The target was alpha-amylase from Klebsiella, and the sequence shown may be only one domain of it.

Target sequence: MGVQTLWFDHPNCIAFSRSGTDDDPGCVVIMSNGDEGEKTLTLGENYGNKRWRDFLGNREEIVETDGEGCATFTCNGGSVSVWVLEEVL
Starting binder, a minibinder: SAAFREFDEAEFREAVAELEREGEAGLRRQYRRYKAALRARGETRRADELERPYDAYRDLGILTREEVYEIFAFFRLRVLEIIARN

Backbone model:
């Protein structure tokens, strides 16, 4: 499995990301214990210009990372989303 | 909705450790209780949405076991608050 990075900087909304490997996709997990959550993460250039979908289907939008792998990921309030690269679906 | 307690990383990590000690059978038992508690308080959508992280772990291997425990541990703190409020 890849390397996990933790994003624990908000009192009611946390996230973690895990880099992928050749055999396993990476993911970005974001969850909120309150209102709708969002977090802006920078995943690095290896994840630049990628399209992400919520694997759980709780969010319907597509998230796109910029050239540095930066994007804002979201989740419903009191809920969780698991964002995966669209290309591996 | 009203805000619950602020996220406390130490409480979170302790909850994850407790779930790891209980293993898969314990996770399934607590998951069913958590879902039932949410439904009893009218939070049916949230209860349904929580099923999906478990399915992702089981069906496609998208989440690691630790990640599933982390998701459940995070929401366990909210369920305890809901139960305490009656």
């Amino acid at each position: 499995m890849g390397v996990q990075t933790l994003w624990f900087d908000h009192p009611n909304c946390i996230a973690f990301s895990r880099s992928g490997t050749d055999d396993d996709p990476g993911c970005v997990v974001i969850m909120s214990n309150g209102d709708e959550g969002e977090k802006t993460l920078t995943l690095g250039e290896n994840y630049g210009n990628k399209r992400w979908r919520d694997f759980l289907g709780n969010r319907e939008e597509i998230v796109e990372t910029d050239g540095e792998g930066c994007a804002t990921f979201t989740c419903n309030g009191g809920s969780v989303s698991v964002w995966v690269l669209e290309e591996v679906l | 909705s009203a805000a619950f307690r602020e996220f406390d990383e130490a409480e979170f990590r302790e909850a994850v450790a407790e779930l790891e000690r209980e293993g898969e059978a314990g996770l399934r038992r607590q998951y069913r209780r958590y879902k039932a508690a949410l439904r009893a308080r009218g939070e049916t959508r949230r209860a349904d949405e929580l099923e999906r992280p478990y399915d992702a772990y089981r069906d496609l291997g998208i989440l690691t076991r630790e990640e599933v425990y982390e998701i459940f541990a995070f929401f366990r703190l909210r369920v305890l608050e809901i139960i305490a409020r009656n």

The structures and the changes in binding described here all come from a computational model's predictions; none of them was measured.

Variant F12Y/P53L/E70L behaved as an improved binder in the predictions, and it replaced the starting design as the current lead. In helix 1, Phe12 had packed on the target's Phe8; Tyr12 kept that contact and added the target's Ile14. In helix 3, Leu53 covered the same target residues as Pro53 had, Leu56 and Val80. In helix 4, Glu70 had hydrogen-bonded to the target's Gln4 and packed on its Phe16, whereas Leu70 kept only the packing. A plausible reading is that apolar side chains suited this largely apolar patch, but the three substitutions came together and none can be credited alone.

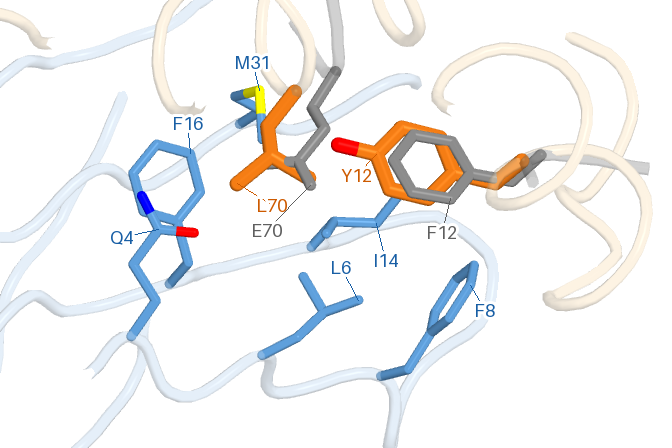
F12Y and E70L in close-up, with the old side chains gray, the new ones orange and the target's residues, including Phe8, Ile14 and Phe16, blue. Each close-up shows one of several predicted models, with close polar atoms joined by dashes; the discussion ignores those that don't recur across predictions.

Binding to the target was what was examined next for the E49S/A56W/E67W variant, and the predicted result was a large loss relative to the current lead, which stayed in place. Before the change, Glu49 hydrogen-bonded to the target's Asn58 and Ser79, Ala56 packed on its Phe55, and Glu67 formed a salt bridge with its Arg18 while packing on Phe16. The model could not place the new variant with confidence, so its contacts cannot be read. Losing the negative charge opposite Arg18 probably hurt, though the other two substitutions may have contributed.

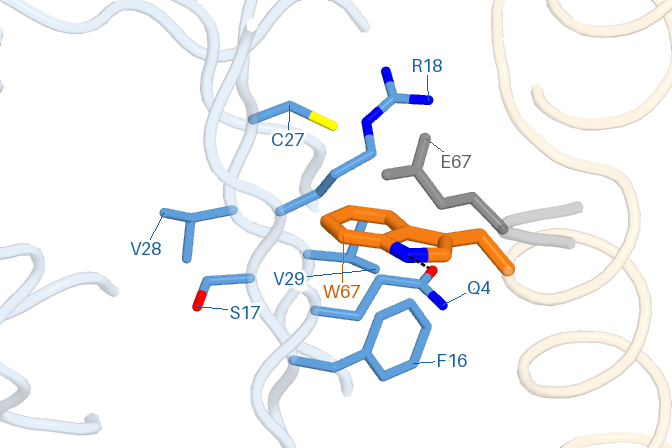
Close-up of E67W, with target residues including Phe16, Arg18 and Cys27.

Against the target, the F7Y/R13S/E81L variant was predicted to perform worse than the current lead, and it was set aside. Phe7, in the N-terminal loop, had paired backbone to backbone with the target's Pro11 and packed on Ile14 and Asn33. Tyr7 still packed on Ile14 and reached Phe8, but the backbone pairing was gone. Arg13 and Glu81 had made only marginal contacts, with the target's Leu6 and Asn33, and their replacements made none that lasted. The backbone hydrogen bond from the binder's Arg5 to Asn33 also disappeared. Weaker anchoring of this loop is a reasonable inference for the loss.

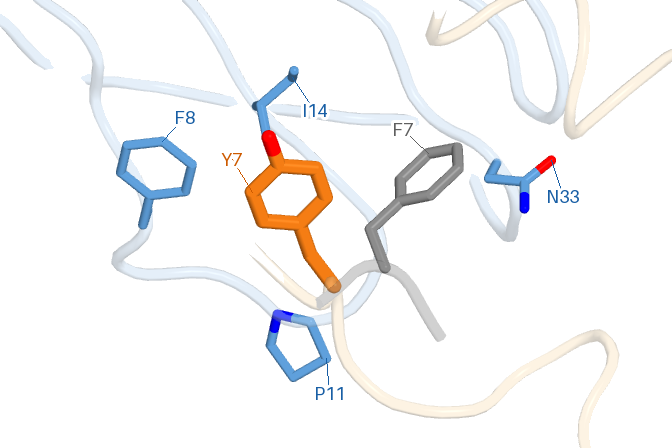
Close-up of F7Y, with the target's Phe8, Pro11, Ile14 and Asn33.

Under the E67D/F74Y variant, interaction with the target was predicted to be favoured, and this variant became the current lead. In helix 4, Asp67 kept the salt bridge with the target's Arg18 and the packing on Phe16 and Arg18, and gained a hydrogen bond to Gln4. One helix turn or so further on, Phe74 had packed on the target's Met31, Ser32 and Asn33. Tyr74 kept the first two, exchanged Asn33 for Val80, and hydrogen-bonded to the backbone of Ser32. Both residues now combined packing with a polar contact, which may be why the pair did well; their separate shares are unknown.

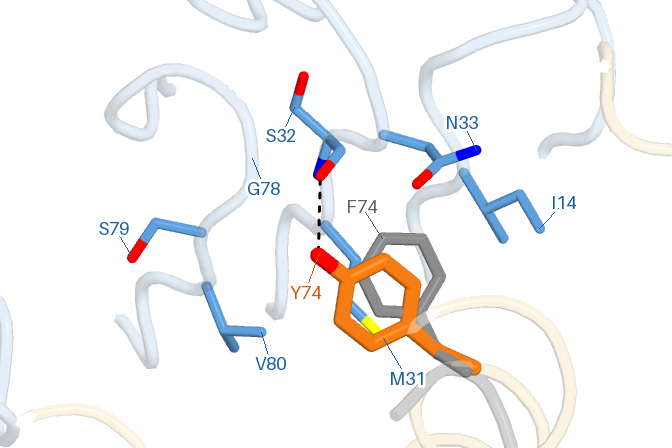
Close-up of F74Y, with target residues including Met31, Ser32, Asn33 and Val80.

The short version for T64W/R78T: likely much worse binding, so the lead did not change. Thr64, in the loop before helix 4, had packed on the target's Arg18; Trp64 packed on Met1, Arg18 and Asp24. At position 78, contact with the target was slight both before and after. Elsewhere, the binder's Phe7 lost its packing on the target's Asn12 and Asn33. The tryptophan's added contacts do not explain so large a loss. A bulky ring may simply have suited this partly charged surface poorly.

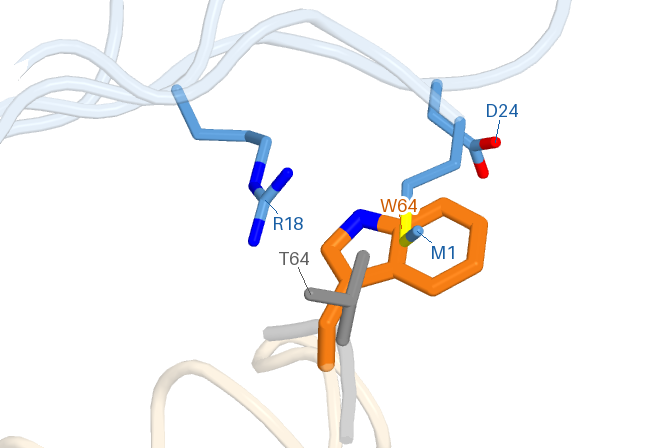
Close-up of T64W, with the target's Met1, Arg18 and Asp24.

Variant E49Q/D67V behaved as a badly compromised binder in the predictions, and it was not carried forward. Gln49 kept the hydrogen bond that Glu49 had made to the target's Asn58. Val67 still packed on Phe16 and Arg18, and added Cys27, but it had neither the hydrogen bond to Gln4 nor the salt bridge with Arg18. The neighbouring Glu66 formed a salt bridge with Arg18 instead, while losing its own backbone hydrogen bond to Gln4. The likeliest reason is that an uncharged side chain at 67 could not answer the target's arginine.

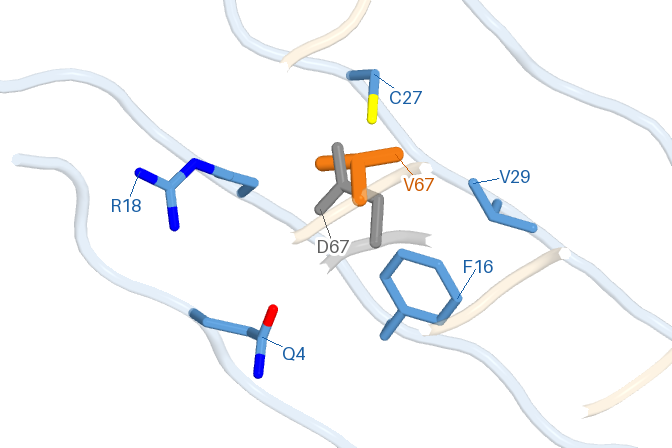
Close-up of D67V, with target residues including Gln4, Phe16, Arg18 and Cys27.

Binding to the target was examined for the D8M variant too, and the predicted result was a loss relative to the current lead. This was a single substitution, so the outcome belongs to it. Asp8, in the N-terminal loop, had no steady contact with the target, whereas Met8 packed on the target's Phe8. Yet the whole pose shifted: the binder's Phe4 moved from Asn33 to Phe8, His10 and Pro11, and the backbone hydrogen bonds from Arg5 to Asn33 and between Phe7 and Pro11 were lost. The new apolar contact apparently did not repay that disruption.

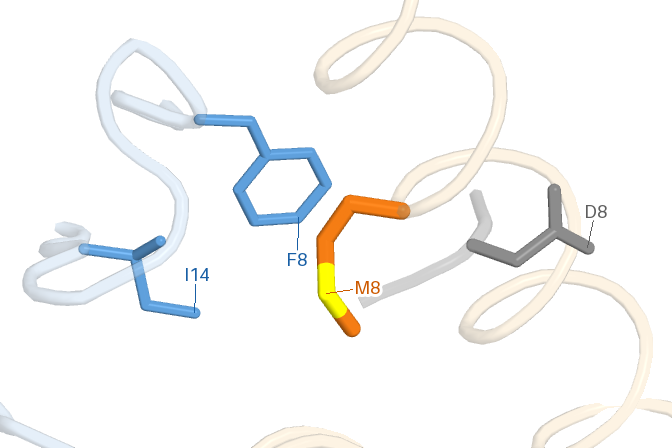
Close-up of D8M, with the old binder laid onto the new pose and the target's Phe8 and Ile14 drawn.

Against the target, the F4W/D8A variant was predicted to perform far worse than the current lead, which was kept. Phe4 had packed on the target's Asn33; Trp4 packed on His10 and Pro11 instead. Ala8 made only a glancing contact with the target's Phe8. The pose shifted again, and the same backbone hydrogen bonds from Arg5 and Phe7 went missing. New contacts appeared elsewhere, including one from the binder's Leu63 to Val82, but they evidently did not compensate. The larger ring at position 4 may have displaced the loop, although D8A could have played a part.

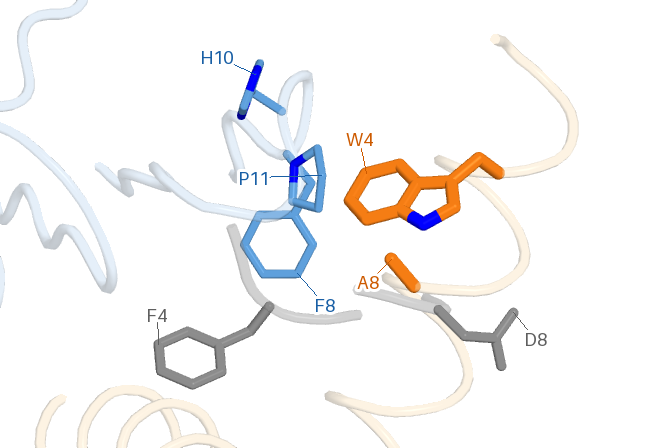
Close-up of F4W and D8A, with the old binder laid onto the new pose and the target's Phe8, His10 and Pro11 drawn.

Under the I62K/E66M variant, interaction with the target was predicted to be disfavoured, and the lead stood. Lys62 kept what Ile62 had: a backbone hydrogen bond to the target's Arg18 and packing on Phe55. Met66 lost the backbone hydrogen bond that Glu66 had made to Gln4 and only grazed that residue. The backbone bonds of Arg5 and Phe7 were lost as well. Both substitutions made the binder more positive close to the target's Arg18, which may have been unfavourable.

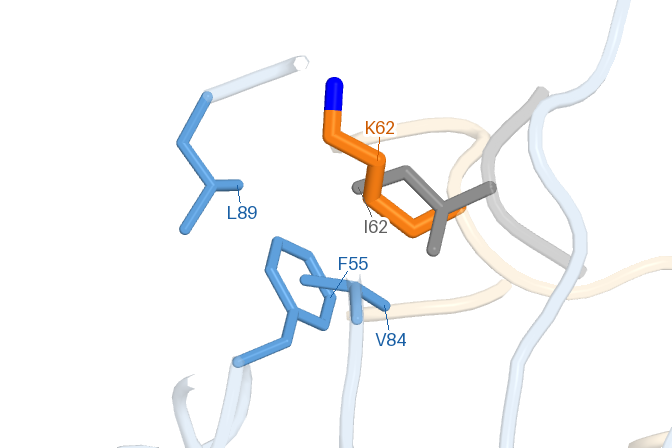
Close-up of I62K, with the target's Phe55, Val84 and Leu89.

The short version for R46W/L63R: likely much worse binding, and no change of lead. In helix 3, Arg46 had hydrogen-bonded to the backbone of the target's Gly78; Trp46 packed on that glycine without the bond. Leu63 had lightly touched Arg18, Cys27 and Val82, whereas Arg63 made slight contact with Asp24 and Pro25. The pose shifted, and the binder's Phe7 lost its packing on Asn12 and Asn33. Giving up a polar contact at 46 and an apolar one at 63 may both have counted, but the two were not separated.

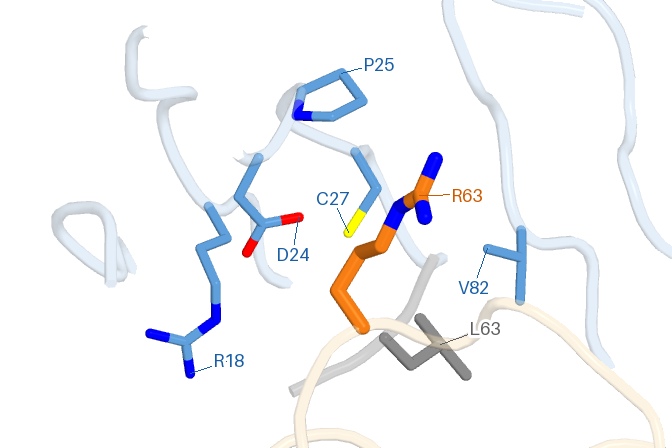
Close-up of L63R, with target residues including Arg18, Asp24, Pro25 and Val82.

Variant E9W behaved as a compromised binder in the predictions, and the lead remained as it was. Glu9, in helix 1, had packed on the target's Phe8. Trp9 packed on Phe8, His10, Pro11 and Ile14, a broader contact by any reading. At the same time, the binder's Arg52 lost its hydrogen bond to the backbone of Phe55 and its packing on Leu56, and Tyr74 lost Val80. Why these distant contacts changed is not clear from the model. The example shows that more local packing need not mean better predicted binding.

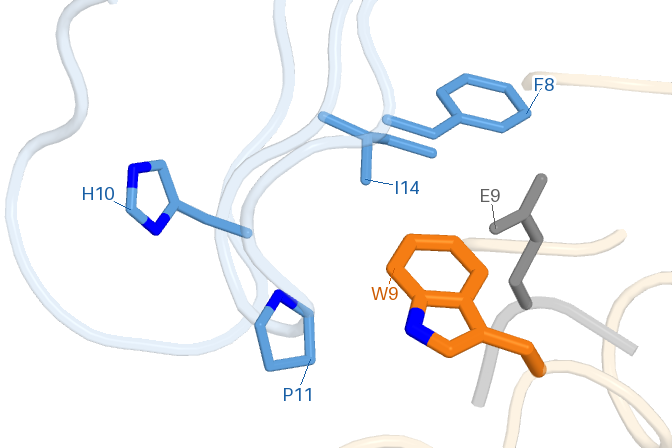
Close-up of E9W, with the target's Phe8, His10, Pro11 and Ile14.

Binding to the target was examined for the D8Y/E9A/R46Q variant, and the predicted result was a loss relative to the current lead. Tyr8 packed on the target's Phe8, Ile14 and Met31, where Asp8 had made no steady contact. Ala9 lost the packing on Phe8, and Gln46 lost the hydrogen bond to the backbone of Gly78. The binder's Ser1 now paired with Pro11 through its backbone, while the backbone bonds of Arg5 and Phe7 vanished. The shorter side chains at 9 and 46 probably gave up useful contacts, but the blame cannot be divided.

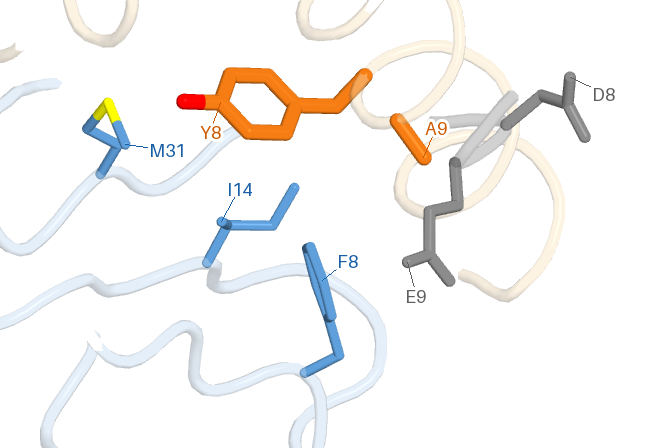
Close-up of D8Y and E9A, with the old binder laid onto the new pose and the target's Phe8, Ile14 and Met31 drawn.

Against the target, the E6R/E49Q/Y74F variant was predicted to perform worse than the current lead, so it was dropped. Arg6 packed on the target's Pro11 as Glu6 had, and Gln49 kept the hydrogen bond to Asn58. Phe74 retained Met31, Ser32 and Val80 and regained Asn33, but without a hydroxyl it lost the hydrogen bond to the backbone of Ser32. That loss is a sensible candidate for the decline, though the other two substitutions also changed charge.

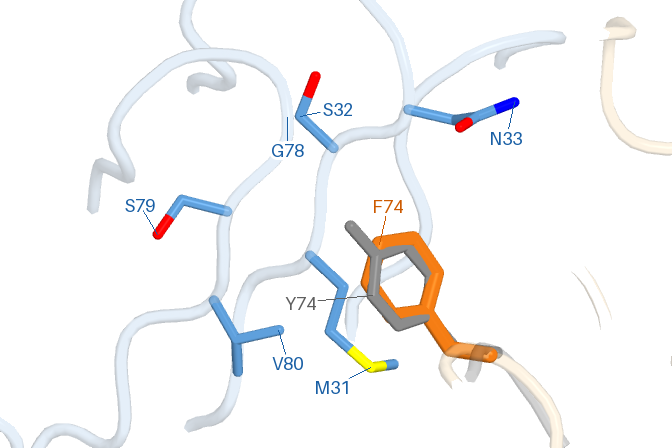
Close-up of Y74F, with target residues including Met31, Ser32, Asn33 and Val80.

Under the E6R/Y12F variant, interaction with the target was predicted to be disfavoured, and the lead was retained. Position 6 again kept its packing on the target's Pro11. Tyr12 had packed on Leu6, Phe8 and Ile14; Phe12 kept the last two and lost Leu6. The missing contact may have mattered, but so may the reversed charge at position 6, and this variant does not tell them apart.

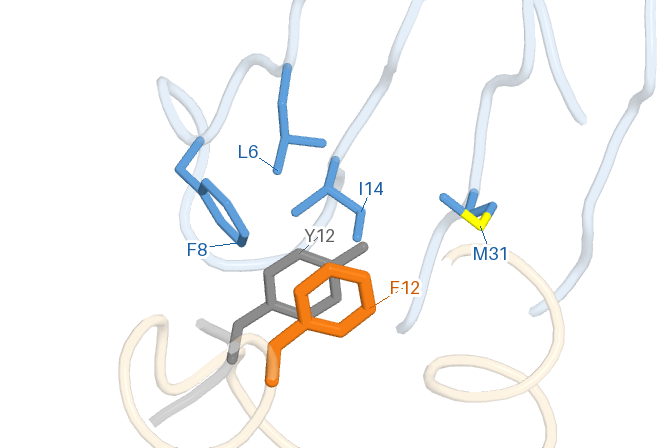
Close-up of Y12F, with the target's Leu6, Phe8, Ile14 and Met31.

The short version for R52M: likely no change in binding, and the lead was kept. Arg52, in helix 3, had hydrogen-bonded to the backbones of the target's Phe55 and Leu56 and packed on Leu56. Met52 gave up those bonds and packed on both residues. Apolar contact seems to have offset the lost polar contact, and because the substitution was made alone, the tolerance can be assigned to this position.

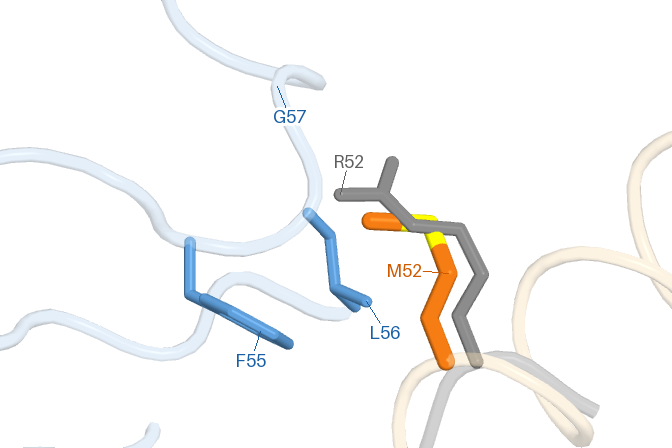
Close-up of R52M, with the target's Phe55, Leu56 and Gly57.

Variant E9Q/A56F behaved as a compromised binder in the predictions, and it was not adopted. Gln9 only brushed the target's Phe8, on which Glu9 had packed. Phe56 held the contact with Phe55 and added Leu56. Elsewhere, Arg5 lost its backbone hydrogen bond to Asn33, and Arg52 lost its bond to the backbone of Phe55. The larger ring at 56 may have crowded helix 3 against the target, but the weaker contact at 9 is an equally open explanation.

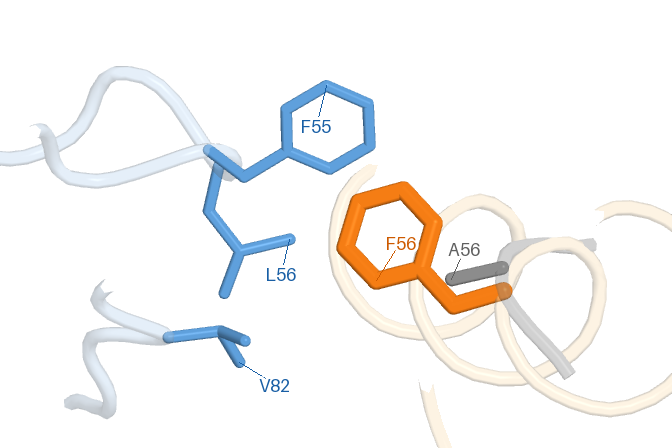
Close-up of A56F, with the target's Phe55, Leu56 and Val82.

Binding to the target was examined for the Y34L variant, and the predicted result was a gain over the current lead, which it replaced. Position 34 lies in helix 2 and had no steady contact with the target, either as tyrosine or as leucine. Elsewhere, the binder's Glu49 now packed on Leu56 and Ile62 on Val84, while Arg46 lost its hydrogen bond to the backbone of Gly78. These modest shifts do not really explain the gain. An effect on the binder's own packing is possible, but the contacts cannot show it.

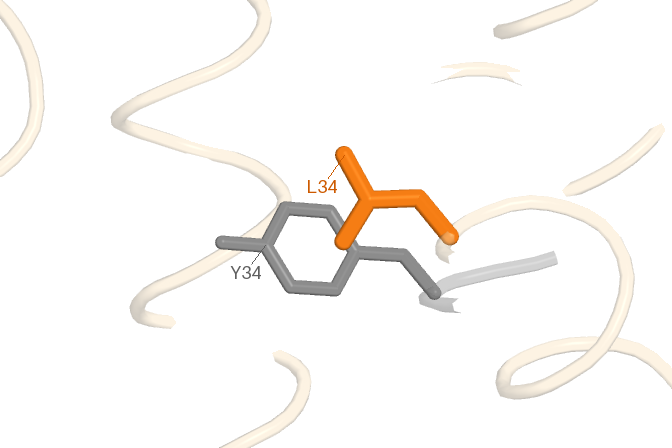
Close-up of Y34L, where no target residue is close enough to be drawn.

Against the target, the R28E variant was predicted to perform worse than the current lead, which therefore stood. Position 28 is also in helix 2 and touched nothing on the target before or after. Tyr74 gained hydrogen bonds to the backbones of Gly78 and Ser79, while Glu49 lost its packing on Leu56. The contacts leave the result unexplained; the reversed charge may have acted indirectly.

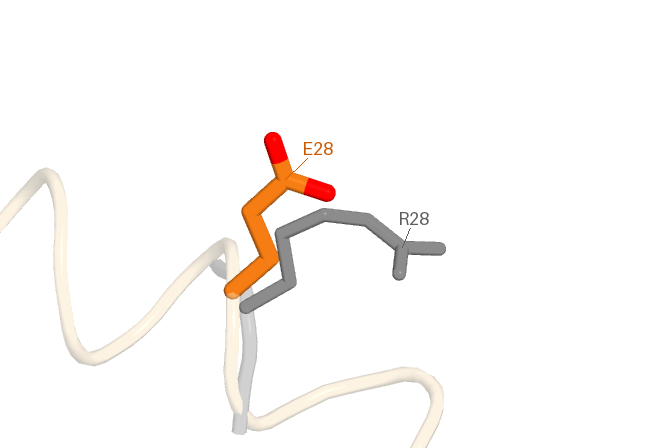
Close-up of R28E, where no target residue is close enough to be drawn.

The best design overall was therefore the Y34L variant, which also carried F12Y, P53L, E70L, E67D and F74Y. It was predicted to bind far better than the starting design.

Final binder sequence: SAAFREFDEAEYREAVAELEREGEAGLRRQYRRLKAALRARGETRRADELERLYDAYRDLGILTREDVYLIFAYFRLRVLEIIARN

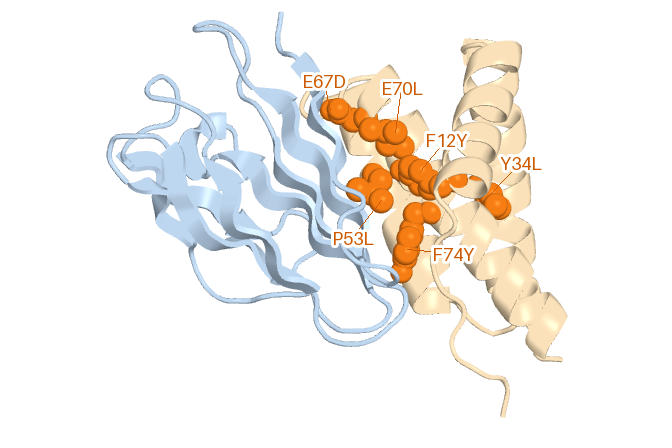
The whole final complex, with the target pale blue, the binder pale orange and the side chains that differ from the start shown as orange spheres.

What the predictions favored was a binder that covered the target's apolar surface while meeting its few polar demands. Helix 4 carried much of this. Position 67 called for an acid to face the target's Arg18: aspartate was in an improved variant, and both uncharged replacements were in much worse ones. Position 74 suited tyrosine, which could pack on Met31 and Val80 and also hydrogen-bond to the backbone of Ser32. Leucine at 70 and 53, and tyrosine at 12, fitted the apolar surroundings, although they arrived together and were never tested singly.

The N-terminal loop appeared to need its backbone hydrogen bonds, from Arg5 to Asn33 and between Phe7 and Pro11. Phenylalanine was the better choice at 4 and 7 in the variants tried, and aspartate at 8 was best left alone. Glutamate held its place at 9 against smaller, neutral and aromatic replacements, and at 49 against serine and glutamine, but most of those tests were mixed with other substitutions. Alanine at 56 looked preferable to a large ring, again with that caution. Position 52 was more forgiving, accepting either arginine or methionine.

The main thing to avoid was adding bulk simply to gain contact. Every variant that introduced a tryptophan was predicted to be worse, even where the new ring touched more of the target. Removing the negative charge opposite Arg18 was another poor choice. Finally, positions 28 and 34 showed that residues away from the interface can matter too, for reasons the contacts alone do not reveal.